The target is a multidrug transporter from Lactobacillaceae.

Target sequence: MNNISKSDWQLFNKLLPEWQERYMNRLNQEYKRILDGDGSAANKFWKLEKRIKADRKSPGVIVEASRRSMFQILLQLISEKVITDEDLNGFSEELRDMINDVVK

Starting minibinder sequence: SDNLAGLTPEQIAERKERDRRAIAFLKKFIPMAIRAIARLRRNIATGENTGGEPMTPEQKAAAIVRNKRNIKLLEPVIVDTKEMLAELQ

Here is the predicted structure of the unmutated complex.
């Protein structure tokens, strides 16, 4: 049963690539900090590899989204701090309100 | 996963790894949504809000309408989430 409005779905599809680009830019800054930090070259190399391996599983990096899964993906994006409540300002009040009830 | 035709072994492995992360989140989501519904039902029964702030009778009536609507929206999402888990696992 799909209760997601067509306009919310269309907005999500428009914004998701922008959110992912912003998030991956943030990840790249964290990767720079790993490489600039303390430790041997080998320690930094394997720390970075481990971090990228974990991050590539995030919906902030890549996700196959559908209108059916949109709500759960939005919640995962919030949970993983890819997006904030401010990123949802263009969505319907009903969607934002339902998100707030689940995440509070 | 649903559409594996034409994928390389590396692409299949990547999709399976993303599925594992999605499964973990969906398993977390179900109890979160159930707790939200329980909270909404309690607020309907008591006429209170989650924050415990005072409400006028008009605000209480509006909150009940909103809370009932959100329960009706969340229940099928939980069903869909369980179906998605079954499909991924």
């Amino acid at each position: 049963m799909n209760n997601i409005s067509k306009s919310d779905w269309q907005l999500f599809n428009k914004l998701l690539p922008e959110w992912q680009e912003r998030y991956m830019n943030r990840l790249n800054q964290e990767y720079k900090r790993i490489l600039d930090g303390d430790g041997s070259a080998a320690n930094k190399f394997w720390k970075l590899e481990k971090r990228i391996k974990a991050d590539r599983k995030s919906p902030g990096v890549i996700v196959e989204a559908s209108r059916r899964s949109m709500f759960q993906i939005l919640l995962q994006l919030i949970s993983e701090k890819v997006i904030t409540d401010e990123d949802l300002n263009g969505f319907s009040e009903e969607l934002r309100d339902m998100i707030n009830d689940v995440v509070k | 996963s649903d559409n594996l035709a034409g994928l390389t072994p590396e692409q299949i492995a990547e999709r399976k790894e993303r599925d594992r992360r999605a499964i973990a989140f969906l398993k977390k989501f179900i109890p979160m949504a159930i707790r939200a519904i329980a909270r909404l039902r309690r607020n309907i029964a008591t006429g209170e809000n989650t924050g415990g702030e005072p409400m006028t009778p008009e605000q209480k009536a509006a909150a009940i309408v909103r809370n009932k609507r959100n329960i009706k929206l969340l229940e099928p999402v939980i069903v869909d989430t369980k179906e998605m888990l079954a499909e991924l696992q």

All structures and binding effects described here were computed, not measured.

## Mutant 1: positions 17, 66 and 70

Glu17Lys/Arg66Asn/Asn70Tyr sent computed binding far down. In the starting binder, Glu17 on helix 1 formed a salt bridge with target Arg56, while Arg66 and Asn70 on helix 2 engaged target Asp97 and Asp101. Lys17 and Asn66 found no steady partners, and the binder shifted, with Tyr70 lying against target Asp101, Val102 and Lys104. The new packing apparently could not replace the lost charge pairs, and the starting design remained the incumbent, the best so far.

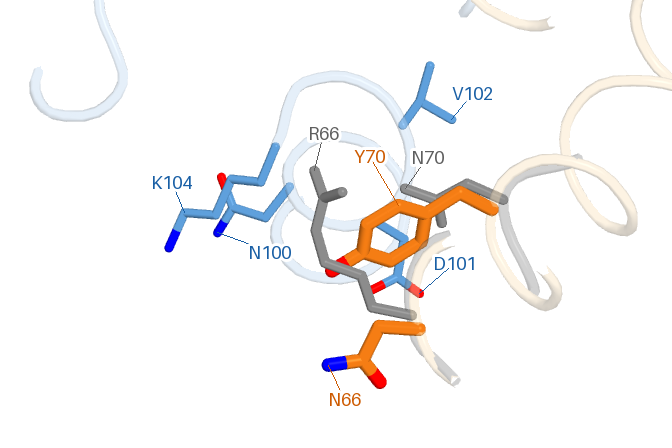
Asn70Tyr and Arg66Asn near target Asp101, Val102 and Lys104, with old side chains in gray overlaid on the new pose, new ones in orange and target residues in blue. In every panel, a dashed line is a polar contact in that particular model; the discussion ignores those that don't recur across predictions.

## Mutant 2: positions 25 and 80

Phe25Gln/Asp80Asn was predicted to weaken binding. On helix 1, Phe25 had covered target Leu75 and Gln76, whereas glutamine reached only Gln76. On helix 2, residue 80 traded a hydrogen bond to the target's Met1 backbone for bonds to its Arg68, which lost a salt bridge with binder Glu83. Either the uncovered leucine or the broken charge pair could explain the decline.

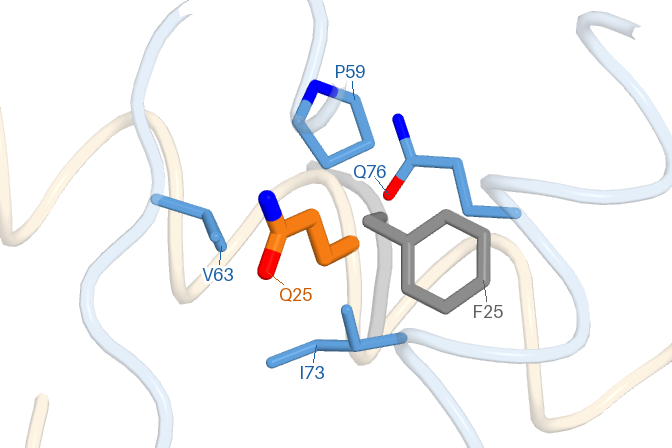
Phe25Gln with target Pro59, Val63, Ile73 and Gln76, the old binder overlaid on the new pose.

## Mutant 3: positions 18 and 84

Arg18Trp/Met84Tyr scored below the incumbent. Residue 18 on helix 1 switched from target Ile62 to Lys57. Near the end of helix 2, Met84 had nestled against target Arg68, Ser69 and Gln72, but tyrosine made no lasting contact. A rigid ring may be unable to follow a surface that flexible methionine fits.

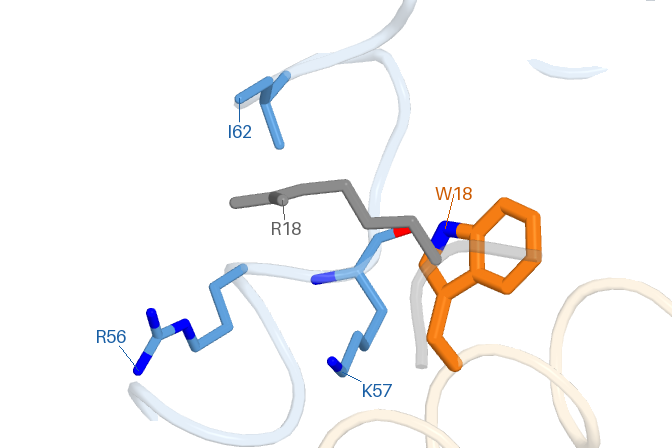
Arg18Trp beside target Arg56, Lys57 and Ile62.

## Mutant 4: positions 74 and 80

With Leu74Tyr/Asp80Val, both on helix 2, predicted affinity was much lower. Leu74 had sat against a hydrophobic patch of target Phe71, Met98 and Val102, and Asp80 had bonded to the target's Met1 backbone. Tyrosine might crowd that patch, and a valine side chain cannot hydrogen-bond, but the mutant could not be placed reliably enough to check either explanation.

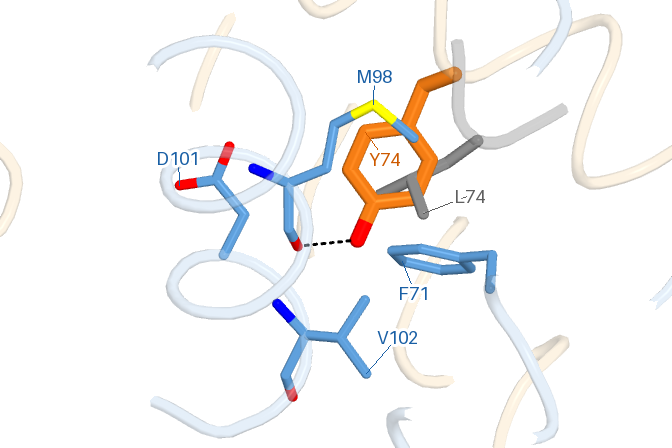
Leu74Tyr among target Phe71, Met98, Asp101 and Val102.

## Mutant 5: positions 18, 69 and 72

Predicted binding was greatly reduced by Arg18Ile/Arg69Leu/Lys72Tyr. Arg18 had touched target Ile62. On helix 2, Arg69 had rested against target Glu94 and paired with Asp97, while Lys72 had no steady partner. Removing positive charge near those acidic residues may have hurt, although no dependable pose emerged to show what the replacements did.

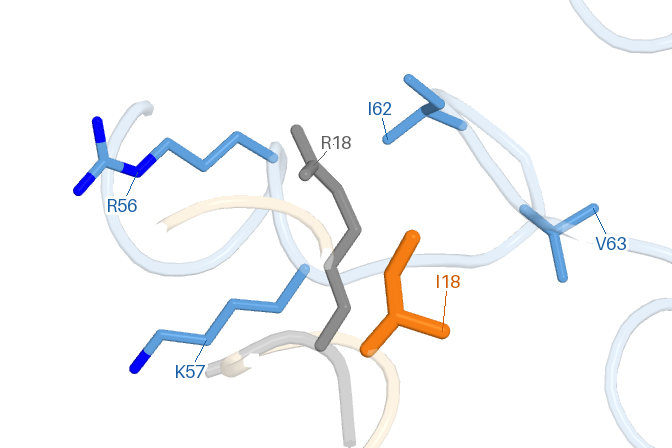
Arg18Ile superimposed on the incumbent's pose, near target Arg56, Lys57, Ile62 and Val63.

## Mutant 6: positions 25, 66 and 69

Phe25His/Arg66Leu/Arg69Leu scored far below the incumbent. It put a more polar ring where Phe25 had met target Leu75 and removed both arginines that paired with target Asp97. Leucine offers a carboxylate neither charge nor hydrogen bonds, a plausible reason for the loss, but the mutant's placement was again uncertain.

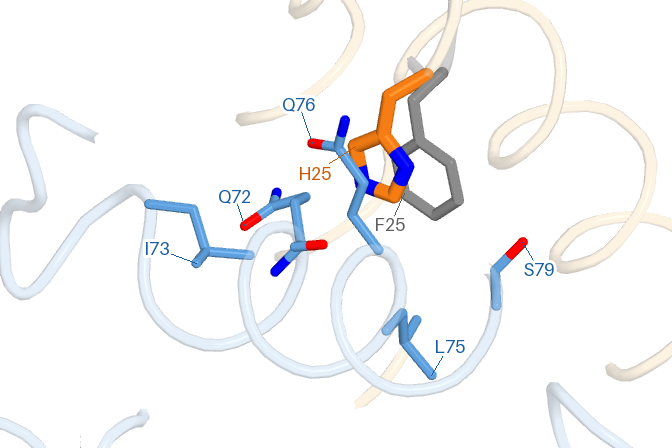
Phe25His superimposed on the incumbent's pose, near target Gln72, Leu75, Gln76 and Ser79.

## Mutant 7: positions 73 and 76

Leu73Gln/Pro76Gly, in helix 2, was predicted to strengthen binding. Gln73 kept leucine's packing against target Asn3 and Met98 and added a hydrogen bond from its own backbone to Asn3. Pro76 had made no steady contact, and Gly76 only grazed target Asn3, though removing a proline may have let the helix settle differently. Binder Arg69 lost its salt bridge with target Asp97, suggesting that this pair was dispensable. Both substitutions were carried forward in the new incumbent.

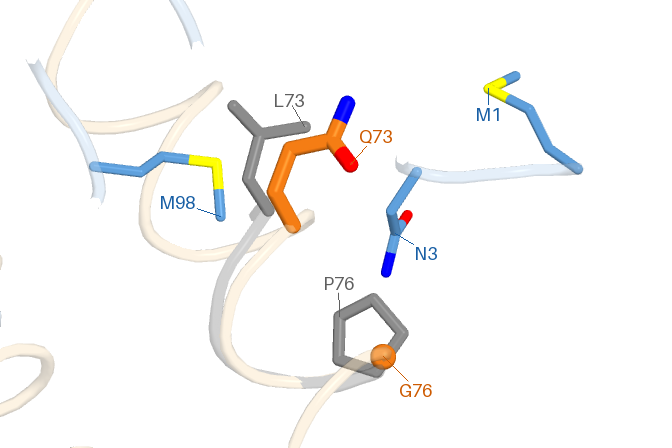
Leu73Gln and Pro76Gly with target Met1, Asn3 and Met98.

## Mutant 8: positions 29 and 32

Computed binding went down with Phe29Thr/Met32Tyr, in helix 1. Phe29 had contacted target Phe71, Gln72 and Leu75; the smaller threonine kept Gln72 and hydrogen-bonded to target Gln76. Residue 32 left target Val102 for the stretch from Leu75 to Glu80, bonding to the latter. The binder shifted, and its Glu14 and Glu17 lost salt bridges with target Arg56 and Lys57. The new hydrogen bonds seemingly did not repay these losses.

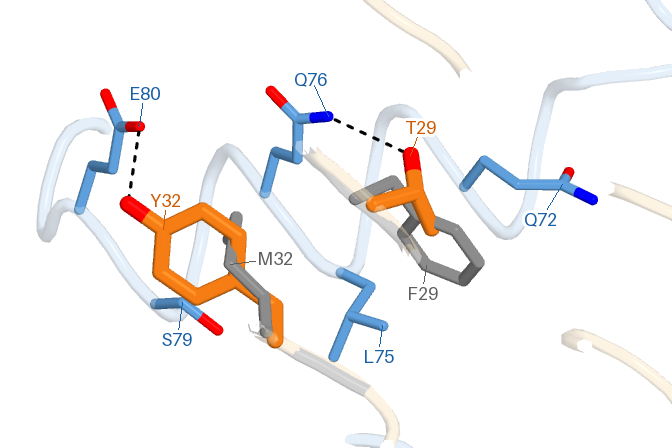
Phe29Thr and Met32Tyr with target Gln72, Leu75, Gln76 and Glu80, the old binder overlaid on the new pose.

## Mutant 9: positions 21, 66 and 69

Arg21Trp/Arg66Glu/Arg69Gly left predicted affinity far lower. On helix 1, Trp21 kept arginine's contact with target Lys57 but lost target Ser58 and the salt bridge to Glu80. Glu66 placed a negative charge beside target Asp97, probably turning attraction into repulsion. Arg69 had little contact left to lose, although glycine could have loosened the helix.

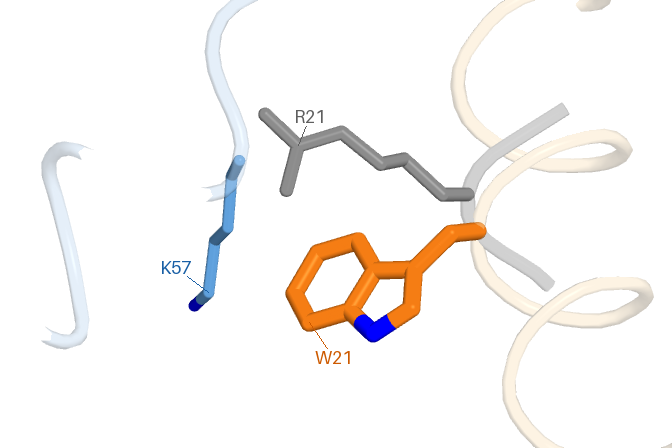
Arg21Trp beside target Lys57, the old binder overlaid on the new pose.

## Mutant 10: positions 14, 35 and 36

The helix 1 substitutions Glu14Asn/Arg35Glu/Ala36Gly reduced predicted binding. Asn14 made a hydrogen bond to target Arg56 in place of a salt bridge, and residue 35 had no steady contact in either form. Ala36 had rested on target Val102, whereas glycine merely brushed Asp101. Weaker electrostatics, the missing methyl group and glycine's low helix propensity could all have contributed.

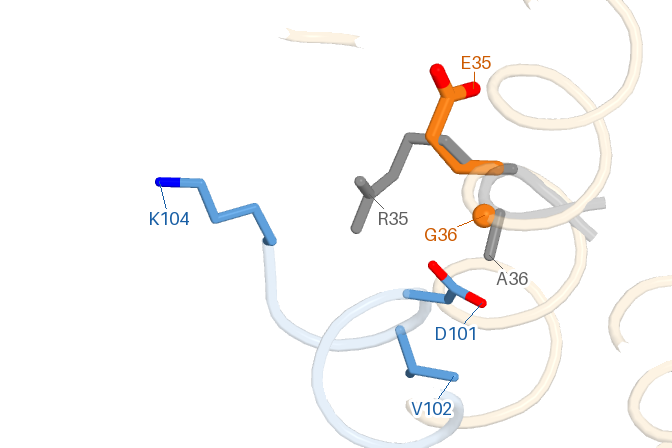
Ala36Gly and Arg35Glu with target Asp101, Val102 and Lys104.

## Mutant 11: positions 32, 36 and 40

Met32Leu/Ala36His/Leu40Arg, along one face of helix 1, was predicted to weaken binding sharply. Met32 and Ala36 had both lain against target Val102. Leu32 instead met target Gln76 and Ser79, and His36 made only glancing contact. Arg40 replaced leucine's packing on target Asp101 with hydrogen bonds to the nearby target backbone, while binder Arg21 lost its salt bridge with target Glu80. Bulkier residues at 36 and 40 may have unseated the helix.

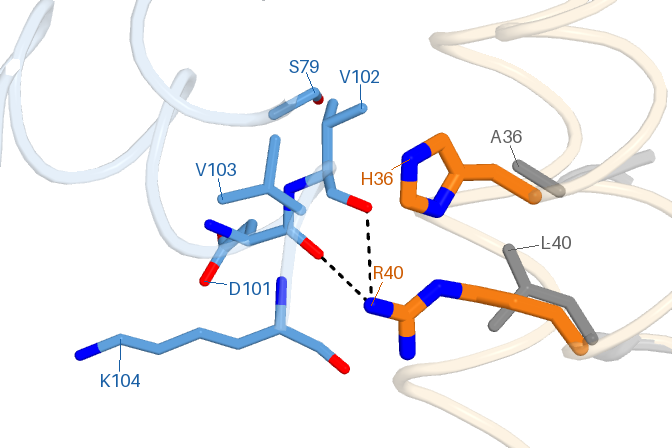
Ala36His and Leu40Arg with target Ser79, Asp101, Val102 and Lys104, the old binder overlaid on the new pose.

## Mutant 12: positions 1 and 73

Ser1Asp/Gln73Leu scored below the incumbent. The binder's first residue had no steady target contact before or after. The restored Leu73 still touched target Asn3 and Met98, but the backbone hydrogen bond to Asn3 disappeared. Glutamine may therefore help position this segment, though an effect of the added N-terminal charge cannot be excluded.

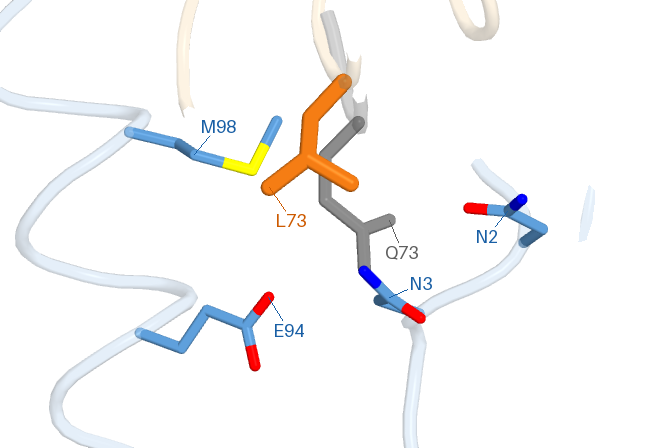
Gln73Leu among target Asn2, Asn3, Glu94 and Met98.

## Mutant 13: positions 76 and 84

Predicted affinity was lower for Gly76Ala/Met84Gln. Ala76 lost glycine's faint contact with target Asn3, and Gln84 retained target Arg68 while giving up Ser69 and Gln72. Binder Asp80 gained a salt bridge with target Arg68, but binder Glu14 lost its own with target Arg56. Like the earlier tyrosine, glutamine may fit position 84 poorly, although neither was tested alone.

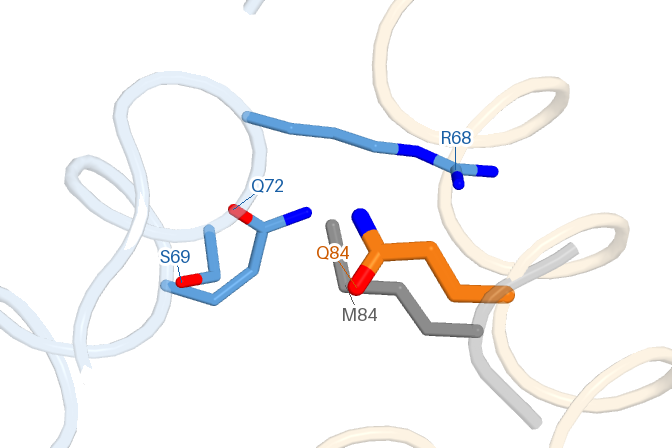
Met84Gln beside target Arg68, Ser69 and Gln72.

## Mutant 14: positions 77 and 84

With Val77Ile/Met84Ile, in helix 2, computed binding went up. Val77 had touched target Asn3 and Phe71; isoleucine, one carbon larger, reached Asn2, Phe71 and Gln72. Ile84 held on to target Arg68 and Ser69 but not Gln72. Elsewhere, binder Arg15 gained a salt bridge with target Glu64, and binder Gln73 and Asp80 bonded to the target's N-terminal backbone. These modest aliphatic changes may have seated both helices better, and the mutant became the incumbent.

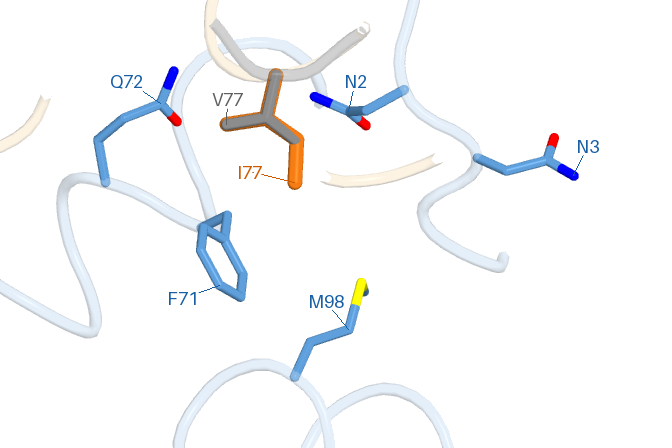
Val77Ile among target Asn2, Asn3, Phe71, Gln72 and Met98.

## Mutant 15: positions 21, 29 and 50

Arg21Tyr/Phe29Leu/Thr50Asp improved predicted binding. Tyr21 preserved the packing against target Lys57 and Ser58 and replaced the salt bridge to target Glu80 with a hydrogen bond, which tryptophan had not done. Leu29 lost target Phe71 but stayed against Gln72 and Leu75. In the loop between the helices, Asp50 added a salt bridge to threonine's contact with target Lys104, despite lying near the like charge of target Asp101. The gain could not be assigned to any one substitution, and all three were carried forward.

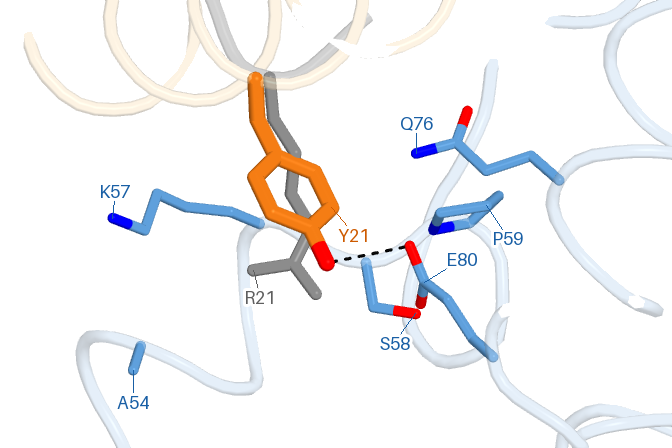
Arg21Tyr with target Ala54, Lys57, Ser58 and Glu80.

## Mutant 16: positions 66 and 80

Arg66Tyr/Asp80Gln was predicted to weaken binding. Tyr66 touched and hydrogen-bonded to target Asp97 but could not reproduce arginine's salt bridges with Asp97 and Asp101. Gln80 added hydrogen bonds to target Gln72 and the Arg68 backbone, yet binder Glu83 and Ile84 both lost hold of that arginine. Neutral hydrogen bonds seem to have been a poor exchange for these charge pairs.

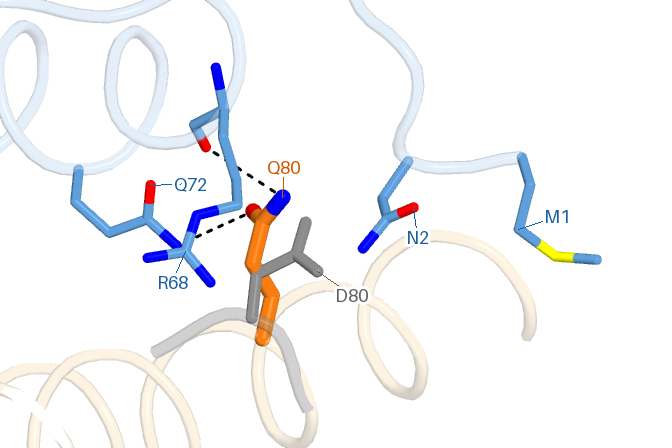
Asp80Gln with target Met1, Asn2, Arg68 and Gln72.

## The best design

Mutant 15 was the best overall, with predicted affinity far higher than that of the starting design. It carried Arg21Tyr/Phe29Leu/Thr50Asp/Leu73Gln/Pro76Gly/Val77Ile/Met84Ile.

Final sequence: SDNLAGLTPEQIAERKERDRYAIAFLKKLIPMAIRAIARLRRNIATGENDGGEPMTPEQKAAAIVRNKRNIKQLEGIIVDTKEILAELQ

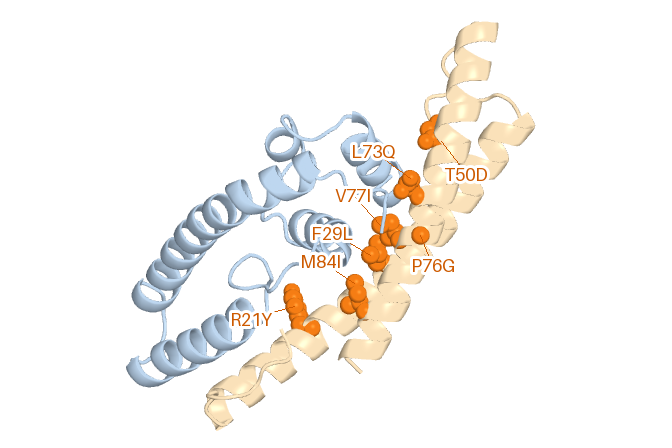
The whole final complex, with the target in pale blue, the binder in pale orange and side chains that differ from the start as orange spheres.

## What this target wants from a binder

The predictions favor a hydrophobic center: binder Phe25 and Leu29 against target Leu75, Met32 and Leu74 against target Val102, and Ile77 against target Phe71. Binder position 84 appears to suit an aliphatic side chain beside target Arg68 and Ser69.

Around that center, they favor complementary charges. Binder Arg66 paired with target Asp97 and Asp101, and every mutant that replaced it scored lower, though always alongside other substitutions. Binder Glu14 met target Arg56, Arg15 met target Glu64, Asp50 met target Lys104, and Glu83 and Glu87 met target Arg68. Side chains that both pack and hydrogen-bond appear to suit binder positions 21 and 73, with tyrosine facing target Glu80 and glutamine facing target Asn3.

The predictions argue against removing positive charge opposite the target's aspartates, making binder positions 25 or 29 polar, or placing bulky rings at 32, 36, 74 or 84. Because the substitutions came in groups, these cautions remain inferences. New hydrogen bonds were no guarantee of better computed binding: the mutants that advanced added them while keeping most of the existing packing and charge pairs.